Fitting a nanobody to the surface of VacJ

This nanobody covers a patch of the bacterial protein VacJ built from loops and short pieces of helix and strand. One stretch is rich in acidic side chains, while another presents glutamine, tryptophan, tyrosine and valine in a row. All structures and binding outcomes here are computed, and none has been measured.

Target sequence: MHEFEKFGFVNRTALAIKPKKPFHDWLQSIEADDYGDYLKDSDVYLLPDYDDIKQMEAWLKKNFDLIFSEQLNQWYVDDSLWPQKRTFKMFNEWFDYWLCTMVSDTQQSQLSK

Starting nanobody: QVQLVESGGGLVQAEGSLRLSCLVSGDVPELLIVGWYRQAPGKQREFVARILVNGRLLYADSVRGRFTISKDNSKKTLYLQMGSLQPEDTAVYYCRLDLEPIYWGQGTQVTVSS

In silico complex, binder last:
Amino acid sequence: MHEFEKFGFVNRTALAIKPKKPFHDWLQSIEADDYGDYLKDSDVYLLPDYDDIKQMEAWLKKNFDLIFSEQLNQWYVDDSLWPQKRTFKMFNEWFDYWLCTMVSDTQQSQLSK
Amino acid sequence: QVQLVESGGGLVQAEGSLRLSCLVSGDVPELLIVGWYRQAPGKQREFVARILVNGRLLYADSVRGRFTISKDNSKKTLYLQMGSLQPEDTAVYYCRLDLEPIYWGQGTQVTVSS
């Protein structure tokens, strides 16, 4: 057995999220700038330390608009510019996302906010 | 009463550097979303760099690696460090503050001679 320092785990689950074409079309509808590299970026949201994917899916279905609105707010704080009737169906059309039940930390220092 | 005033523009030789500053005055609690745009004669205003609410930095492809955007909330000041300047960087540069509504500065001329 190798003697390596083990990765710690974080007492959270995670949602990784990436905008899709409808999000970019929305940005273009406000200002026709080239943000092509943005499509390659993802964000990670730490979720409660759920036991399984079903709990995470239930959380997301209930709380998707917290994530949706936070993503919109990154670009425009004026919410009159946001799509107004945001549904879970729309969330699934505007984002690719991945639910991760295990989060491991490669670093020894504590996370900070 | 929010006002944005750019400074630091001027004439510079190709491969030179300039640092633009943008002072925000008025009742602005925080510089959440800020950016630099530019407009060359006869062209539409184009995106140069932005800082999003979460601190993510965005750059137009034409300036990535040469320009650096930053902000100082305590001084209510936005910066653009421009390096390796080329004649095609010649434009009026505008700072921008995204609030409700969006505010623009008056612009500062940057001219890069060959």
């Amino acid at each position: 057995m190798h003697e390596f320092e083990k990765f710690g785990f974080v007492n959270r689950t995670a949602l990784a999220i990436k905008p899709k074409k409808p999000f970019h079309d929305w940005l273009q509808s406000i200002e026709a700038d080239d943000y092509g590299d943005y499509l390659k970026d993802s964000d990670v949201y730490l979720l409660p330390d759920y036991d399984d994917i079903k709990q995470m899916e239930a959380w997301l279905k209930k709380n998707f608009d917290l994530i949706f609105s936070e993503q919109l707010n990154q670009w425009y704080v004026d919410d009159s510019l946001w799509p107004q009737k945001r549904t879970f169906k729309m969330f699934n059309e505007w984002f690719d996302y991945w639910l991760c039940t295990m989060v491991s930390d490669t670093q020894q220092s504590q996370l900070s906010k | 009463q929010v006002q944005l005033v750019e400074s630091g523009g001027g004439l510079v030789q190709a491969e030179g550097s300039l640092r633009l500053s943008c002072l925000v005055s008025g009742d602005v609690p925080e510089l959440l979303i800020v950016g630099w745009y530019r407009q060359a004669p006869g062209k539409q205003r184009e995106f140069v760099a932005r800082i999003l609410v979460n601190g993510r930095l965005l750059y137009a492809d034409s300036v990535r690696g040469r320009f650096t955007i930053s902000k100082d909330n305590s001084k209510k000041t936005l910066y653009l460090q421009m390096g390796s300047l080329q004649p095609e960087d010649t434009a009026v540069y505008y700072c921008r503050l995204d609030l409700e509504p969006i505010y623009w500065g008056q612009g500062t001329q940057v001219t890069v001679s060959s």

Residues are numbered sequentially along each chain, without an antibody numbering scheme. Replacements are always in the binder. Each variant is compared with the parent sequence, the best design so far, and its replacements carry forward only if it improves on that parent.

1. If the binder carries L52M, does binding get stronger? Prediction: no, it stays about the same. In the binder's CDR2 loop, leucine 52 rests against target Q74 and W75, and methionine does likewise. Both are hydrophobic and similar in size, which probably makes them interchangeable here.

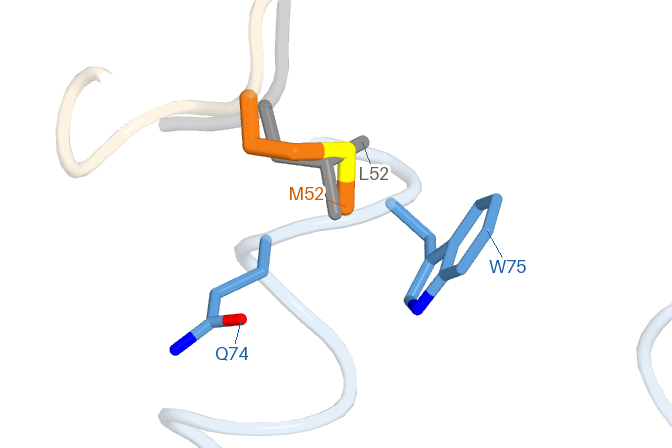
L52M beside target Q74 and W75, with the old side chain gray, the new one orange and target residues blue. Dashes in these pictures mark polar contacts in a single prediction; a bond that most other predictions lack is treated as absent in the text.

2. What would you expect from I33W+L52W? Prediction: a steep decline. Binder I33, in CDR1, lies against target W75, Y76 and V77, and binder L52 shares W75. With tryptophan at both positions, the model finds no reliable bound arrangement. Crowding is a plausible cause, though neither replacement can be blamed individually.

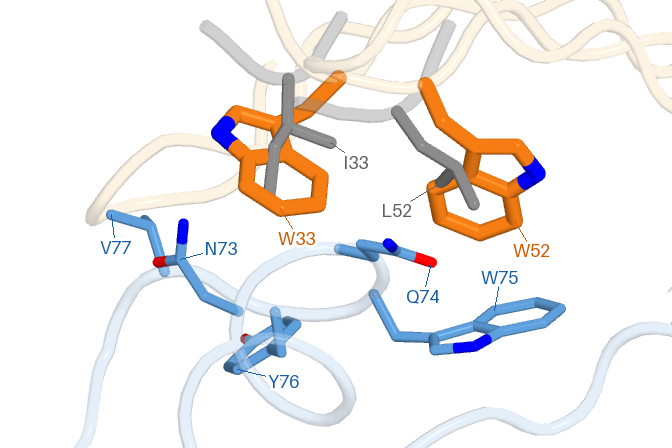
I33W+L52W with target N73 through V77.

3. Is R96L an improvement or a regression? Prediction: a regression. Binder R96, in CDR3, forms a salt bridge with target E31, whereas leucine finds no stable partner. Binder Y37 and R50 pick up E31, but binder I33 slips off target Y76 and V77. The original charge pair may help hold the surrounding surfaces together.

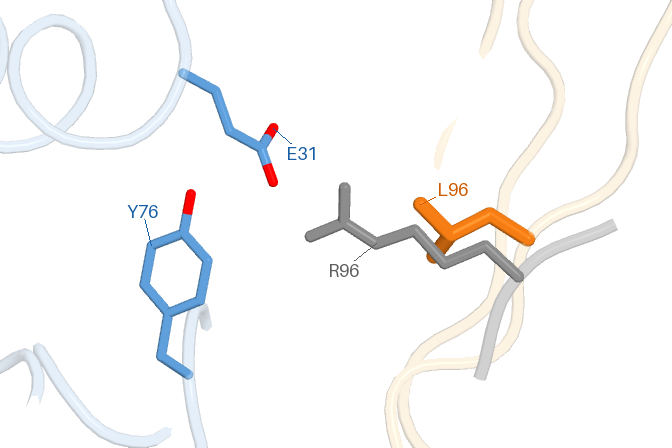
R96L with target E31 and Y76.

4. Would R56T+L58G strengthen binding? Prediction: no, it weakens sharply. In the parent's CDR2, R56 leans on target Y38 and pairs with target D43, while L58 sits against target Y35 and W75. The variant has no convincing docked structure. It gives up a positive charge and a hydrophobic side chain together, and either loss could matter.

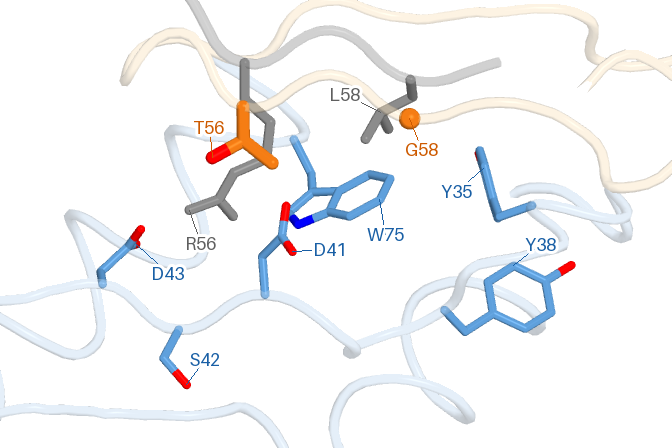
R56T+L58G with target Y35, Y38, D43 and W75.

5. What happens to binding with L32I? Prediction: essentially no change. This CDR1 position only grazes target V77, with either leucine or isoleucine. Reshaping a side chain so marginal to the interface apparently matters little.

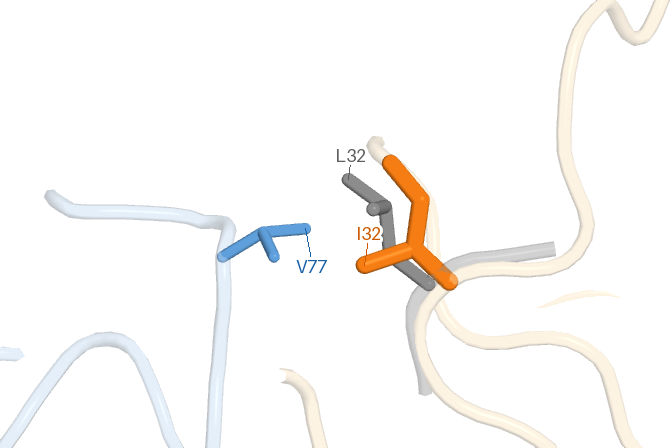
L32I near target V77.

6. Is L58E a step up or down from the parent sequence? Prediction: a large step down. The leucine's contacts with target Y35 and W75 give way to a complex that cannot be modelled with confidence. Glutamate likely suits this spot poorly, bringing a negative charge against aromatic rings on an already acidic surface.

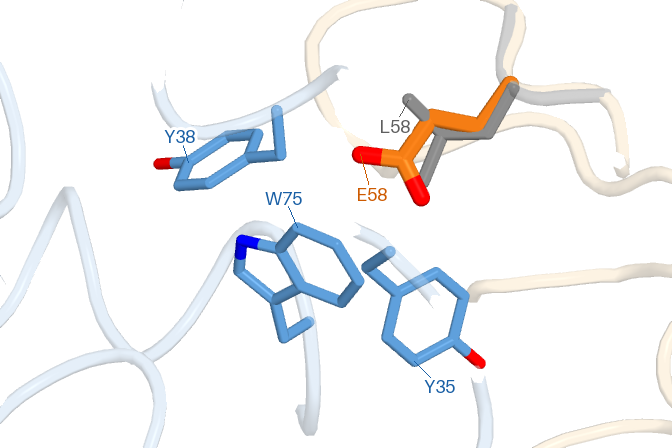
L58E, laid onto the earlier design's pose, with target Y35, Y38 and W75.

7. If the binder carries R96S+D98G, does it hold on more tightly? Prediction: no, much less tightly. Serine cannot reproduce the salt bridge from binder R96 to target E31, and glycine removes a CDR3 aspartate that just brushes target W75, Y76 and V77. No dependable binding position emerges. The lost charge pair is a suspect, but glycine could also loosen the loop.

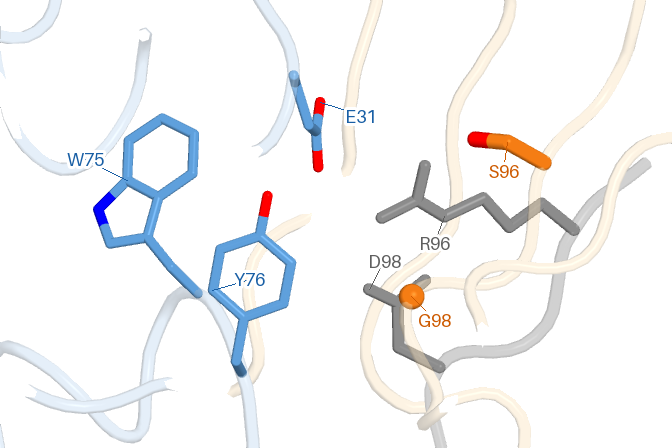
R96S+D98G with target E31, W75 and Y76.

8. What outcome would you anticipate for L32Y+R96I? Prediction: a large decline. Tyrosine adds bulk where binder L32 skims target V77, and isoleucine removes the charge facing target E31. The binder's placement becomes uncertain. Every variant lacking R96 has fared worse, which suggests the arginine matters, although the tyrosine may contribute here.

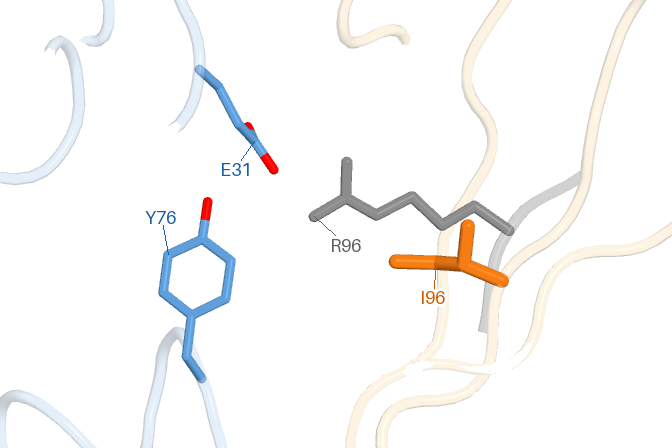
The R96I replacement with target E31 and Y76.

9. Does I102E gain or lose ground? Prediction: it loses ground. Binder I102, in CDR3, nestles against target Y76, while glutamate makes no lasting contact. Binder I33 also lets go of target V77. The tyrosine ring seems to prefer a nonpolar neighbor.

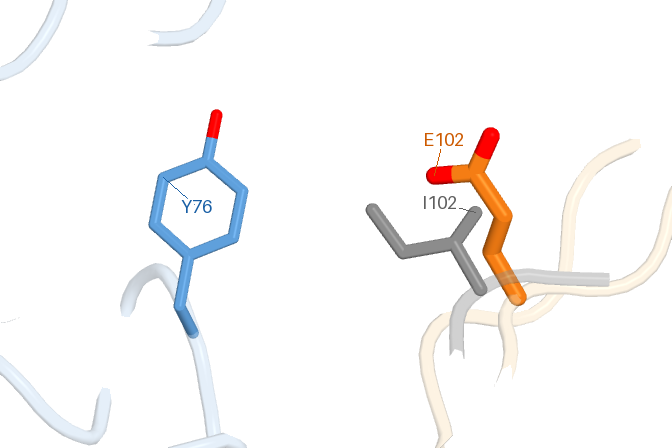
I102E beside target Y76.

10. Would N54D+L58I make binding stronger? Prediction: no, it stays about level. In CDR2, aspartate 54 keeps the asparagine's packing and backbone hydrogen bond with target Q74 but loses the side-chain hydrogen bond. Isoleucine 58 stays on target W75 and trades target Y35 for Y38. Both replacements could be neutral, or their effects could cancel.

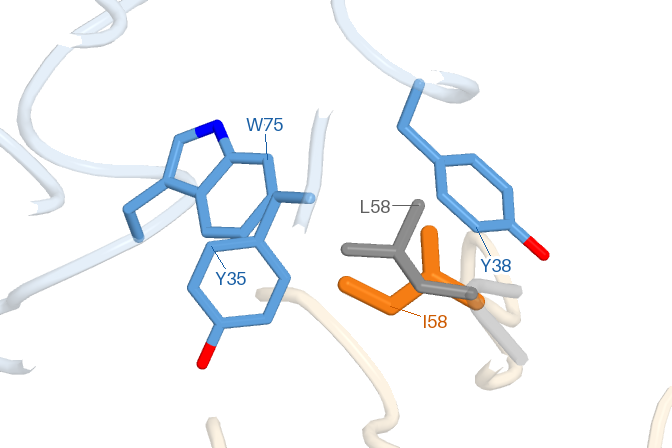
The L58I replacement with target Y35, Y38 and W75.

11. What would you expect from R50F? Prediction: a decline. Binder R50, in CDR2, hydrogen-bonds to target Y35 and the backbone of target W75. Phenylalanine cannot make these bonds and settles on nothing else, while binder I33 and L58 lose target Y76 and Y35, respectively. Despite the rings nearby, this position appears to need a hydrogen-bond donor.

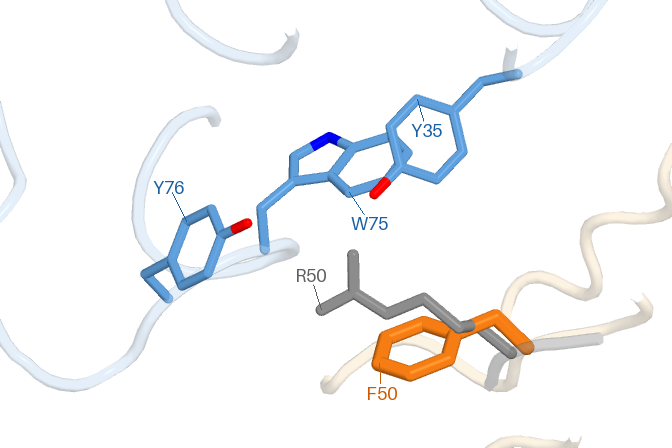
R50F with target Y35, W75 and Y76.

12. Is R50D an improvement or a regression? Prediction: a severe regression, with no trustworthy model of the complex. Aspartate is much shorter than arginine and cannot donate a hydrogen bond to the target's W75 backbone. Repulsion from the acidic surface may explain why it does worse than phenylalanine.

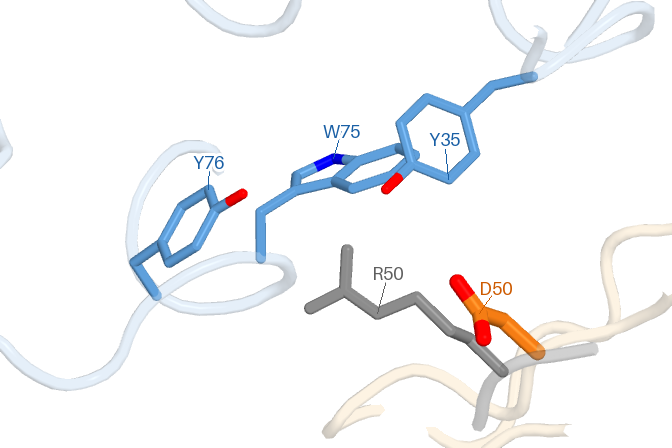
R50D with target Y35, W75 and Y76.

13. If the binder carries V53L, does binding get stronger? Prediction: yes, it does. In CDR2, valine 53 lies against target Q74, and their backbones share a hydrogen bond. Leucine keeps both interactions and extends to target N73. That added reach probably helps, even though binder L58 loses target Y35. V53L joins the parent sequence.

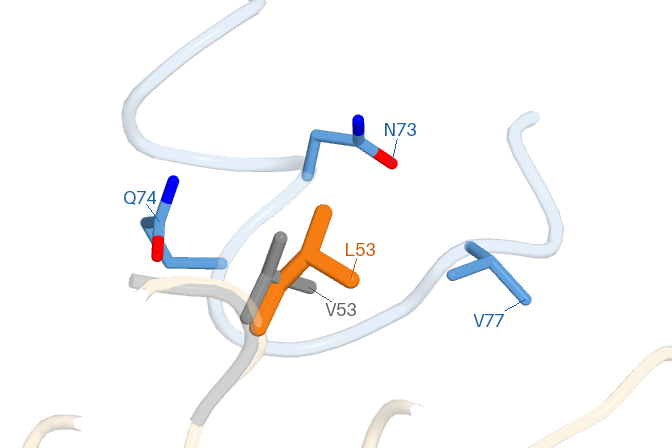
V53L with target N73, Q74 and V77.

14. What happens with L53F+R56T? Prediction: a decline. Phenylalanine retains the leucine's contacts and adds target V77. Threonine, however, hardly reaches target D41, whereas the parent's R56 forms salt bridges with target D41 and D43 and a hydrogen bond to the target's S42 backbone. Losing that network is the likelier cause, but the replacements are not tested separately.

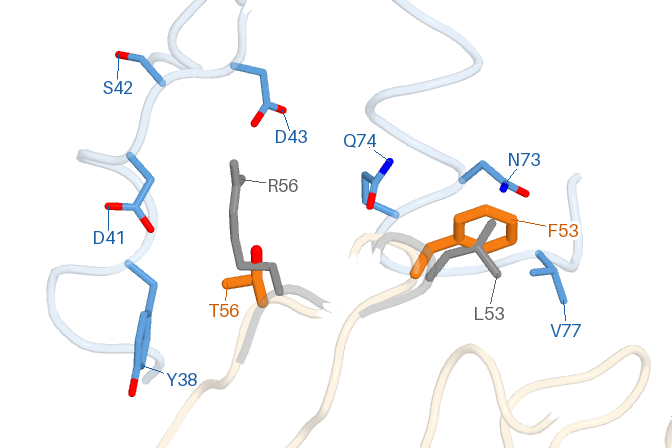
L53F+R56T with target D41, S42, D43, N73, Q74 and V77.

15. Is D98Q a step up or down? Prediction: a step up. Binder D98 sits close to target E31, negative charge against negative charge. Neutral glutamine instead rests on target Y76 and hydrogen-bonds to the target's V77 backbone. Binder R50 also shifts, giving up its bond to the target's W75 backbone and forming a salt bridge with E31. Less repulsion and a closer fit plausibly both help. D98Q is kept.

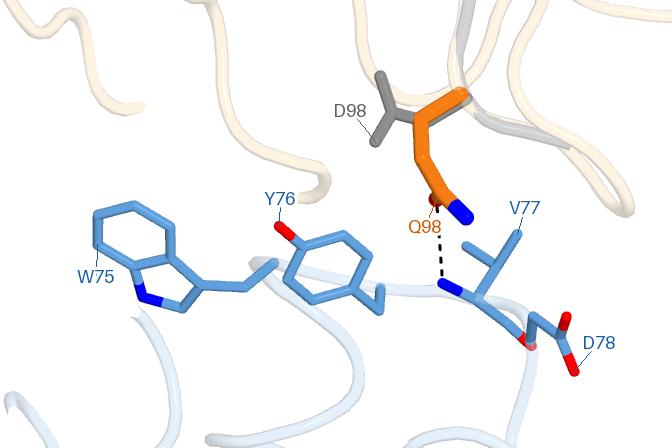
D98Q with target W75, Y76, V77 and D78.

16. Would L58I+E100P strengthen binding? Prediction: yes, it gets stronger. The parent's L58 touches target W75, and isoleucine reaches target Y35 as well. In CDR3, E100 presses against the like-charged target D78, whereas proline lies on target V77. Binder Q98 also gains a hydrogen bond to the target's W75 backbone. Better packing, charge relief or a stiffer loop could each contribute, so the credit belongs to the pair. Both enter the parent sequence.

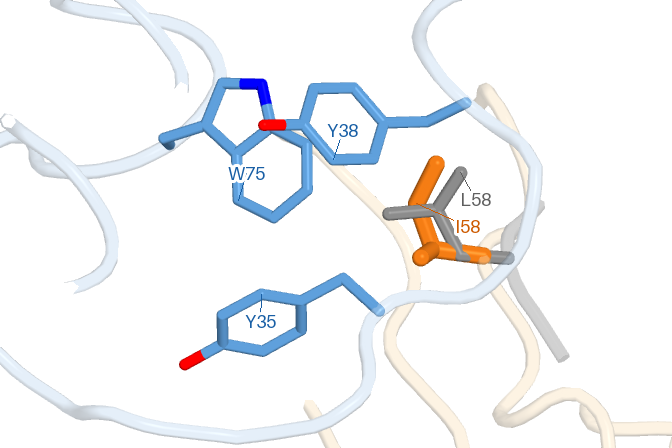
The L58I replacement with target Y35, Y38 and W75.

17. What would you anticipate from R56K? Prediction: essentially no change. Lysine preserves the salt bridges to target D41 and D43, though it drops the arginine's hydrogen bond to the target's S42 backbone. Positive charge seems to be the main requirement. The parent sequence keeps R56.

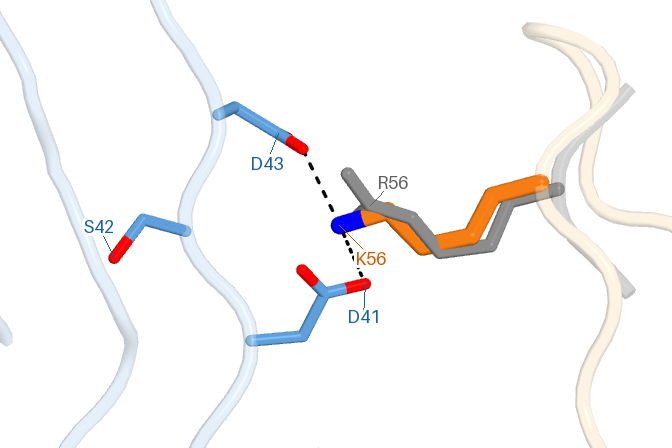
R56K with target D41, S42 and D43.

The best design carries V53L+L58I+D98Q+E100P. It is predicted to bind far better than the starting nanobody, and its interface is modelled with confidence.

Final nanobody: QVQLVESGGGLVQAEGSLRLSCLVSGDVPELLIVGWYRQAPGKQREFVARILLNGRLIYADSVRGRFTISKDNSKKTLYLQMGSLQPEDTAVYYCRLQLPPIYWGQGTQVTVSS

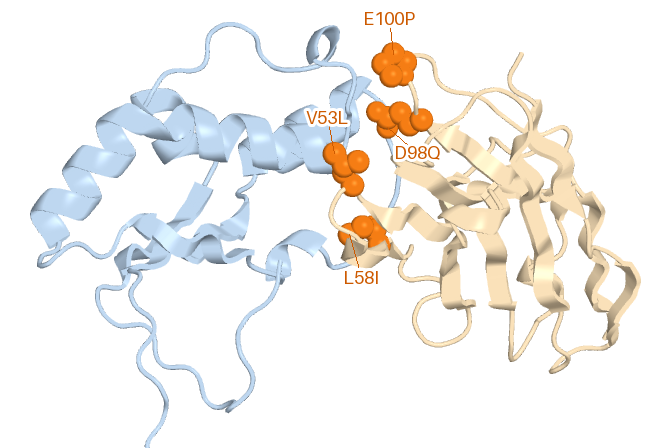
The final complex, with the target pale blue, the binder pale orange and side chains that differ from the start as orange spheres.

What does VacJ want from a binder? Around target N73 to V77 and Y35, the predictions favor medium-sized hydrophobic side chains: isoleucine at binder positions 33 and 102, leucine or methionine at 52, leucine at 53, and isoleucine or leucine at 58. Binder N54 hydrogen-bonds to target Q74, and framework F47 covers target D33 and Y35.

Facing the target's acidic residues, the predictions favor positive charge: arginine at binder positions 50 and 96 for target E31, and arginine or lysine at 56 for target D41 and D43. In CDR3 they favor uncharged residues that fit along target W75 to V77, with glutamine at 98 and, alongside I58, proline at 100. They argue against acids at binder positions 50, 58 and 102, against giving up those positive charges, and against tryptophans at both 33 and 52.